# Reshaping a nanobody against a FaeA/PapI regulator

The surface covered by this nanobody centred on a mostly hydrophobic helix of its target, a FaeA/PapI family transcriptional regulator from Enterobacteriaceae. Beside it lay an acidic loop, part of another helix and a greasy patch near the C-terminus.

Target: MTSLFNMIDANRDNLSNSSGSILQGKMHTVLMVVCGAGEEGLTTREIAELSDMSVYAARNWLLKLEEEGHIYKSSRPRNTTWHVILR

Starting nanobody: QVQLQESGGGLVQAGGSLRLSCAASGRTDGIGVLGWFRQAPGTEREFVAAIFRSGGVTYYADSVKGRFTISIDKAKNTVYLQMNSLKPEDTAVYYCAAIAKLPSGRYSRYWGQGTQVTVSS

All structures and binding outcomes here were computational predictions, not laboratory measurements. Numbering is sequential along each chain, with no antibody scheme. At each step, a script made substitutions in the parent, the best nanobody so far.

## Step 1: T58→A + R109→A

T58 in CDR2 had no steady contact, while R109 in CDR3 lay against target L50 and hydrogen-bonded to its backbone. Predicted affinity was far lower, with no reliable pose. Losing that bond may have mattered, but either substitution could have been responsible.

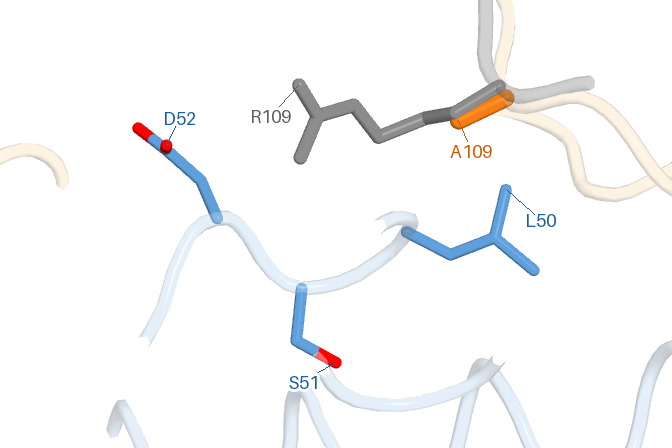
R109→A near target L50, S51 and D52, with the old side chain gray, the new orange and the target blue. In every panel, a dashed line is a polar contact in that particular model; some don't hold up in repeat predictions, and the text doesn't count them.

## Step 2: V33→S + R109→A

V33 in CDR1 rested on target M32, C35 and G36, and R109 held target L50. The variant was predicted to bind better and became the parent.

The pose shifted, and S33 hydrogen-bonded to the target backbone at M32 and G36. A small hydroxyl probably suited these exposed backbone groups. A109 only grazed L50, and binder Y107 lost its bond to target G38. R109 thus looked dispensable, at least alongside S33.

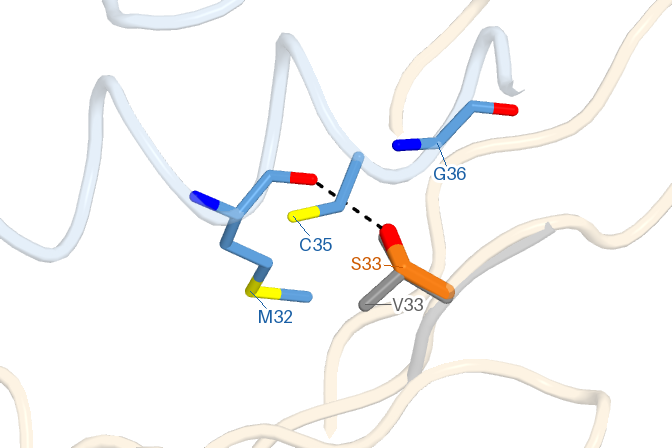
V33→S by target M32, C35 and G36, with the old binder overlaid on the new pose.

## Step 3: L34→S + A109→G

L34 in CDR1 brushed target M32, and A109 brushed target L50. The pair was predicted to be tolerated, without gain, so the parent stayed. Both replacements remained peripheral, although binder Y107 picked up target G36. Neither old side chain seemed essential.

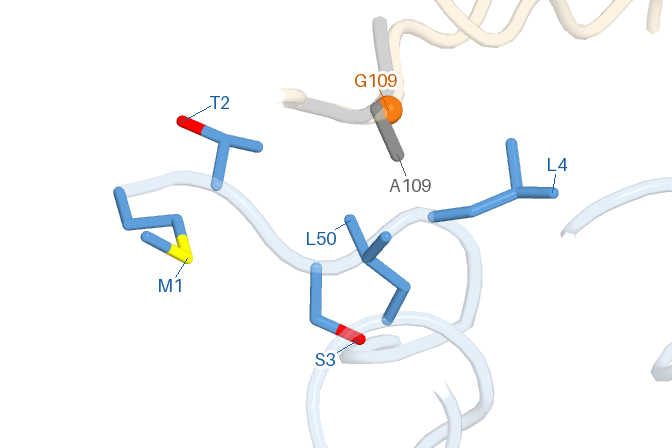
A109→G near target T2, S3, L4 and L50.

## Step 4: A50→V + I99→W

A50 in CDR2 sat on target M32, and I99 in CDR3 on target V33 and G36. The modelled interface deteriorated sharply, leaving no dependable pose. Both substitutions added bulk against the central helix, where room was probably scarce.

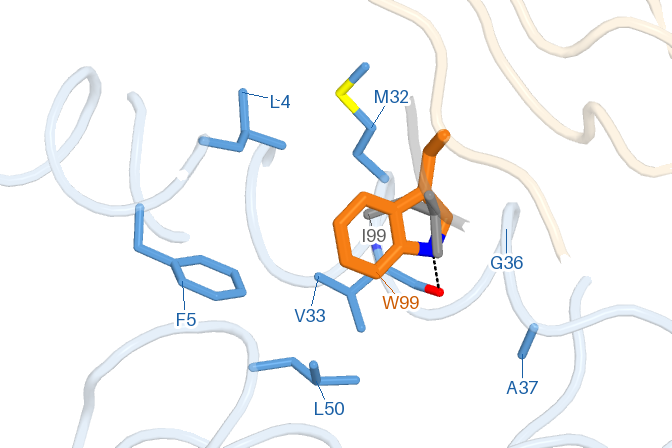
I99→W near target M32, V33, G36 and A37.

## Step 5: S33→V + Y59→F

S33 bonded to the target backbone, and Y59 in CDR2 covered target H28, L31 and C35. This variant was predicted to bind much worse. Valine restored the original packing but forfeited serine's hydrogen bonds, a plausible cost. F59 also lost H28, so the blame could have been shared.

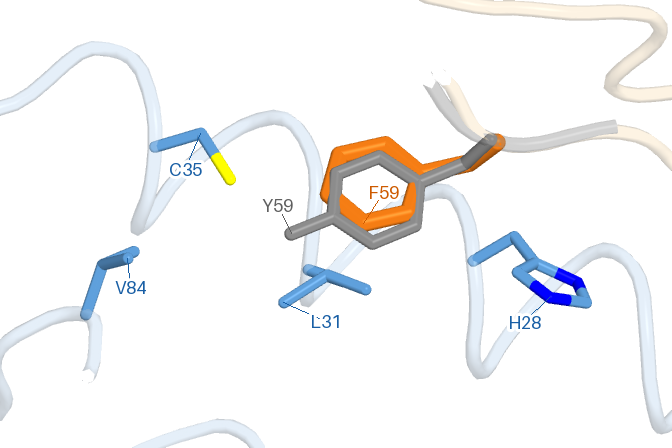
Y59→F beside target H28, L31 and C35.

## Step 6: S33→E + L34→V

The parent's S33 bonded to target M32 and G36, while L34 skimmed M32. The combination was predicted to be very damaging, and no convincing pose emerged. Glutamate is longer than serine and cannot donate a hydrogen bond when charged, which may explain the result, though valine's role was unresolved.

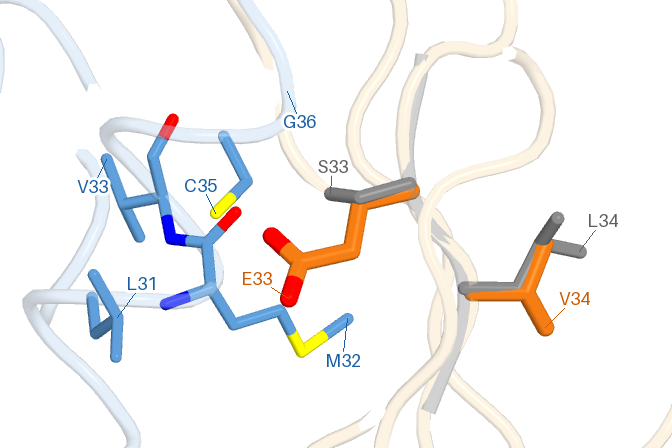
S33→E + L34→V overlaid on the parent's pose near target M32, C35 and G36.

## Step 7: Y59→F + K101→F

Y59 lay across target H28, L31 and C35, and K101 in CDR3 formed a salt bridge with target E40. Predicted affinity was much lower. F59 kept those contacts and added M32, but F101 hardly reached E40. The lost charge pair was a likely cause, although Y59→F had now featured in two large setbacks.

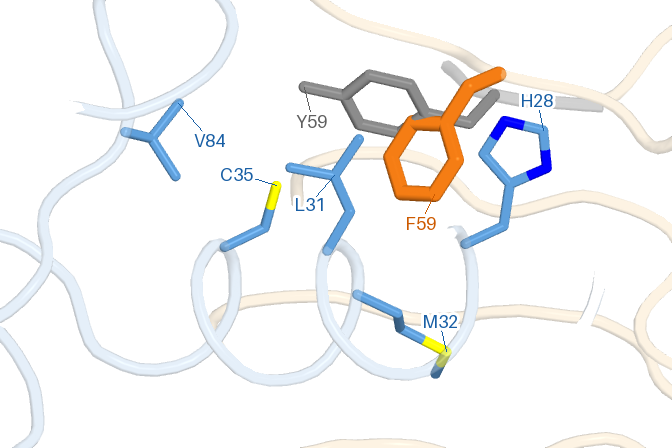
Y59→F among target H28, L31, M32 and C35.

## Step 8: S108→P + A109→V

Both CDR3 residues had only glancing contact with target L50. The variant was predicted to bind far worse and could not be placed confidently. Such slight contacts explained little, but proline may have distorted the loop carrying Y107.

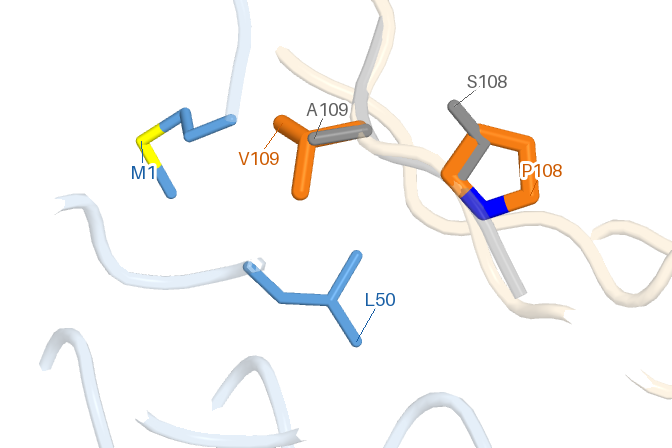
S108→P + A109→V overlaid on the parent's pose near target M1 and L50.

## Step 9: G32→Y + L34→V

In CDR1, G32 lightly touched target C35 and G36, and L34 lightly touched target M32. The modelled interface deteriorated severely, with no trustworthy pose. Tyrosine may have crowded the helix end, or L34→V, shared with step 6, may have disturbed CDR1.

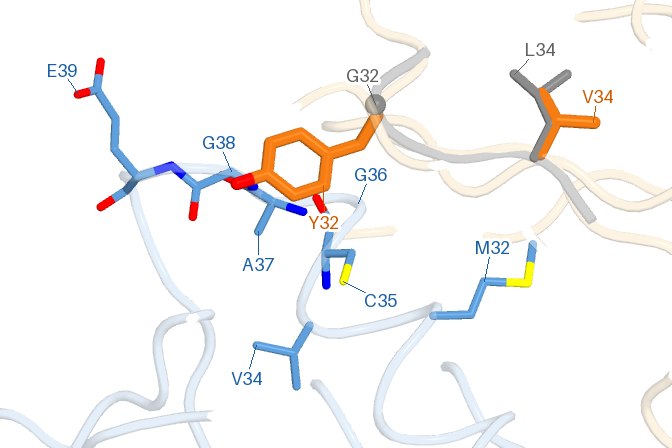
G32→Y + L34→V overlaid on the parent's pose near target M32, C35 and G36.

## Step 10: G35→M + A97→I

G35 in CDR1 and A97 in CDR3 both just reached target M32. Together, the substitutions were predicted to be highly damaging, and the pose became uncertain. Two larger side chains may have filled the space that the target's methionine needed.

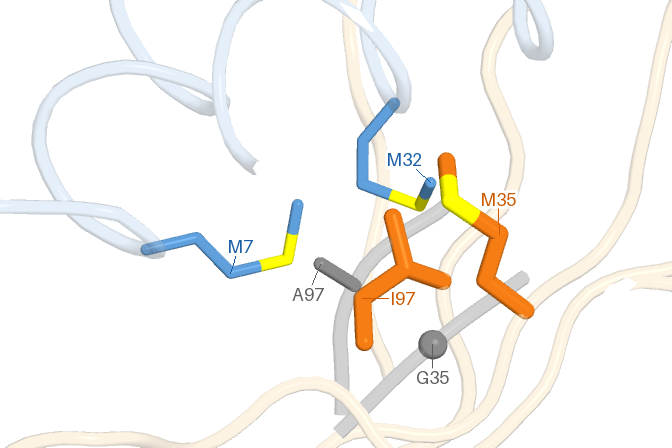
G35→M + A97→I near target M7 and M32.

## Step 11: S33→G + S108→G

S33 anchored the binder to target M32 and G36, whereas S108 grazed target L50. Predicted affinity was far lower, and no pose was credible. Smallness alone apparently fell short at position 33, where glycine offered no hydroxyl, although a looser CDR3 could also have contributed.

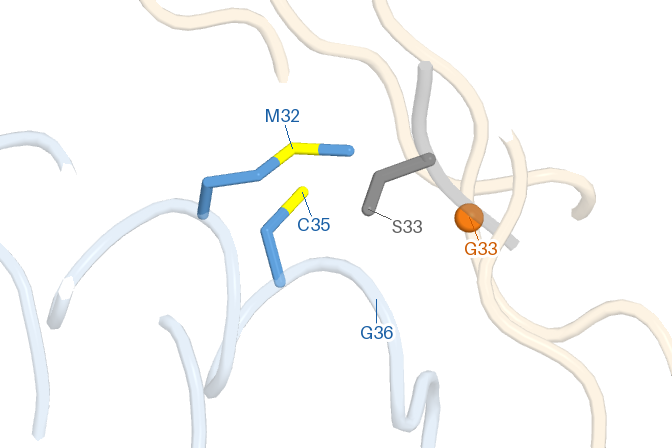
S33→G beside target M32, C35 and G36.

## Step 12: F52→K + V57→Y

In CDR2, F52 covered target C35, V84 and L86, while V57 had no consistent contact. The modelled interface improved, and this variant replaced the parent.

Y57 took over the hydrophobic patch, while K52 still touched V84 and L86 and hydrogen-bonded to the backbone of C35. The pair seemed complementary, keeping an aromatic cover while adding a polar anchor. Binder Y59 and Y107 also gained bonds to the target backbone at H28 and G38, respectively.

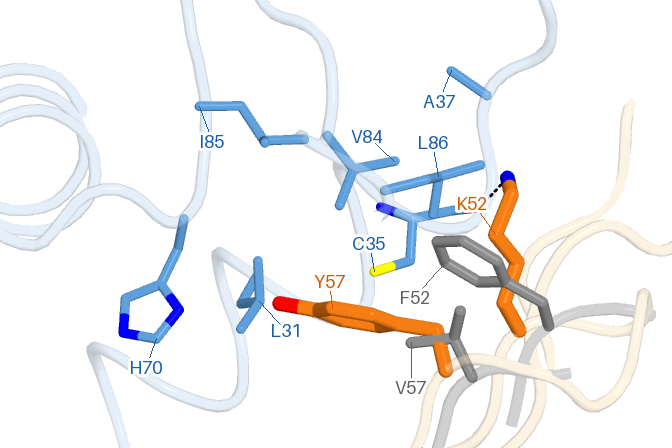
F52→K + V57→Y around target C35, V84 and L86.

## Step 13: G35→V + Y59→V

G35 skimmed target M32, while Y59 now contacted target H28, L31 and M32 and bonded to the backbone of H28 and M32. The variant was predicted to bind much worse. V59 retained only L31. V35 pressed on M32, while binder F37, F47 and A50 each lost a helix contact. Despite new bonds elsewhere, the grip on the helix had probably loosened.

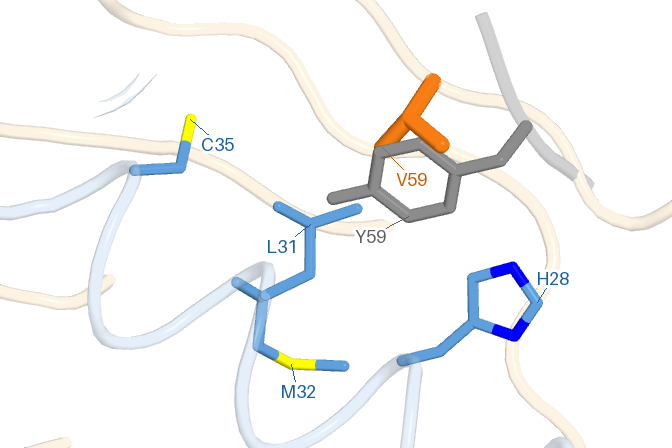
Y59→V near target H28, L31, M32 and C35.

## Step 14: G55→R + Y59→H

G55 in CDR2 made no lasting contact, and Y59 held target H28, L31 and M32. These substitutions were predicted to be advantageous and were carried forward.

H59 kept that packing and hydrogen-bonded to H28, suggesting that a polar ring suited the site. R55 reached target L86, and K52 added a bond to the backbone of target A37. Binder D62 lost a bond to target Q24, and Y107 its packing on target E40. Neither substitution could be credited alone.

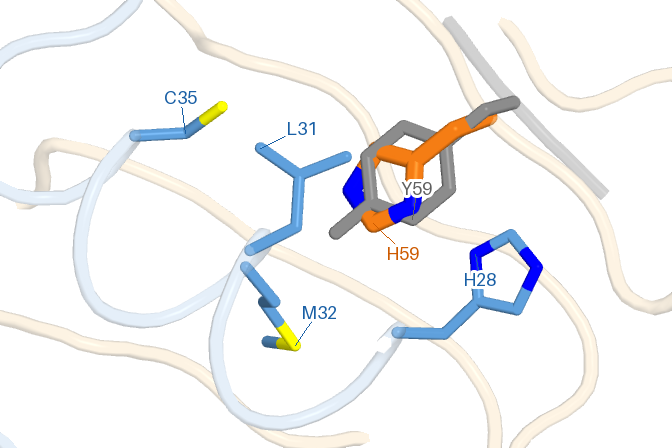
Y59→H beside target H28, L31, M32 and C35.

## Step 15: Y57→P + A97→M

Y57 spanned target L31, C35, V84 and L86, and A97 brushed target M32. Predicted affinity was essentially unchanged, so the parent was retained. P57 kept only C35 and V84, and R55 left L86. Closer packing of M97 on M32, and of Y107 on target E40, may have compensated.

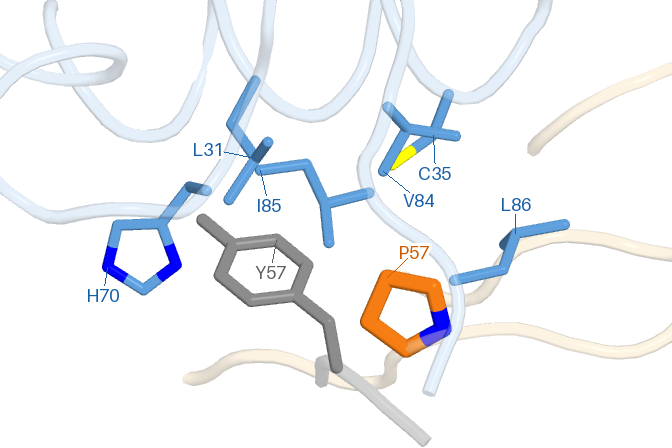
Y57→P near target L31, C35, V84 and L86.

## Step 16: S33→M + A50→L

S33 bonded to the backbone of target M32 and G36, and A50 rested on M32. The modelled interface deteriorated greatly. In a shifted pose, M33 packed without those bonds, binder L50 moved to target L31 and C35, and binder F47 lost target G25 and M32. Extra bulk probably displaced the helix.

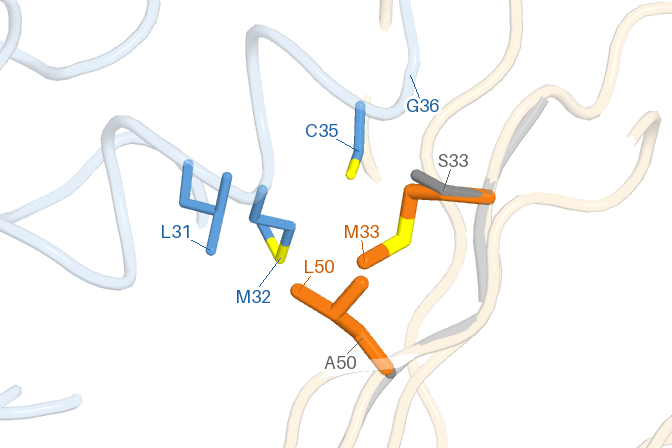
S33→M + A50→L by target L31, M32, C35 and G36, with the old binder overlaid on the new pose.

## What this target wants

The best design came from step 14, carrying V33→S + F52→K + G55→R + V57→Y + Y59→H + R109→A. It had a confidently modelled interface and was predicted to bind far better than the starting nanobody.

Final nanobody: QVQLQESGGGLVQAGGSLRLSCAASGRTDGIGSLGWFRQAPGTEREFVAAIKRSRGYTHYADSVKGRFTISIDKAKNTVYLQMNSLKPEDTAVYYCAAIAKLPSGRYSAYWGQGTQVTVSS

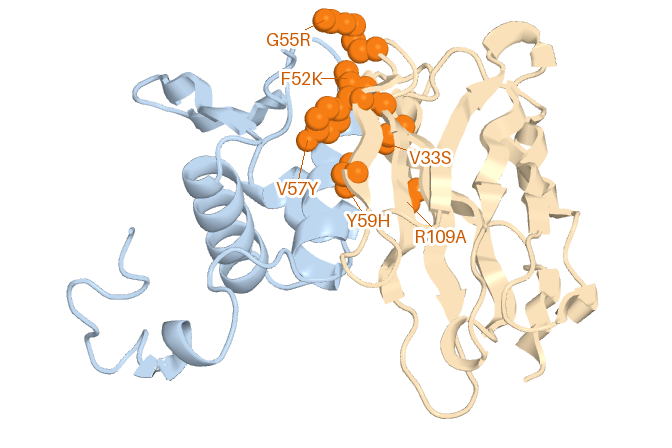
The final complex, with the target pale blue, the binder pale orange and the substituted side chains as orange spheres.

The predictions favored a snug cradle for target M32, built from binder F37, F47 and a small A50, with I99 farther along the helix. Around it, they favored hydrogen-bond donors: serine at 33 and lysine at 52 for the target backbone, and a polar ring at 59 for target H28. Y57 and R55 covered the target's V84/L86 patch, although proline at 57 was tolerated alongside M97. At the acidic loop, K101 paired with target E40, and Y107 bonded to G38 and E40.

The models argued against replacing S33, enlarging G35 or A50, putting a purely hydrophobic residue at 59, or removing the charge at 101. Because every substitution came with a partner, these remained inferences about individual positions.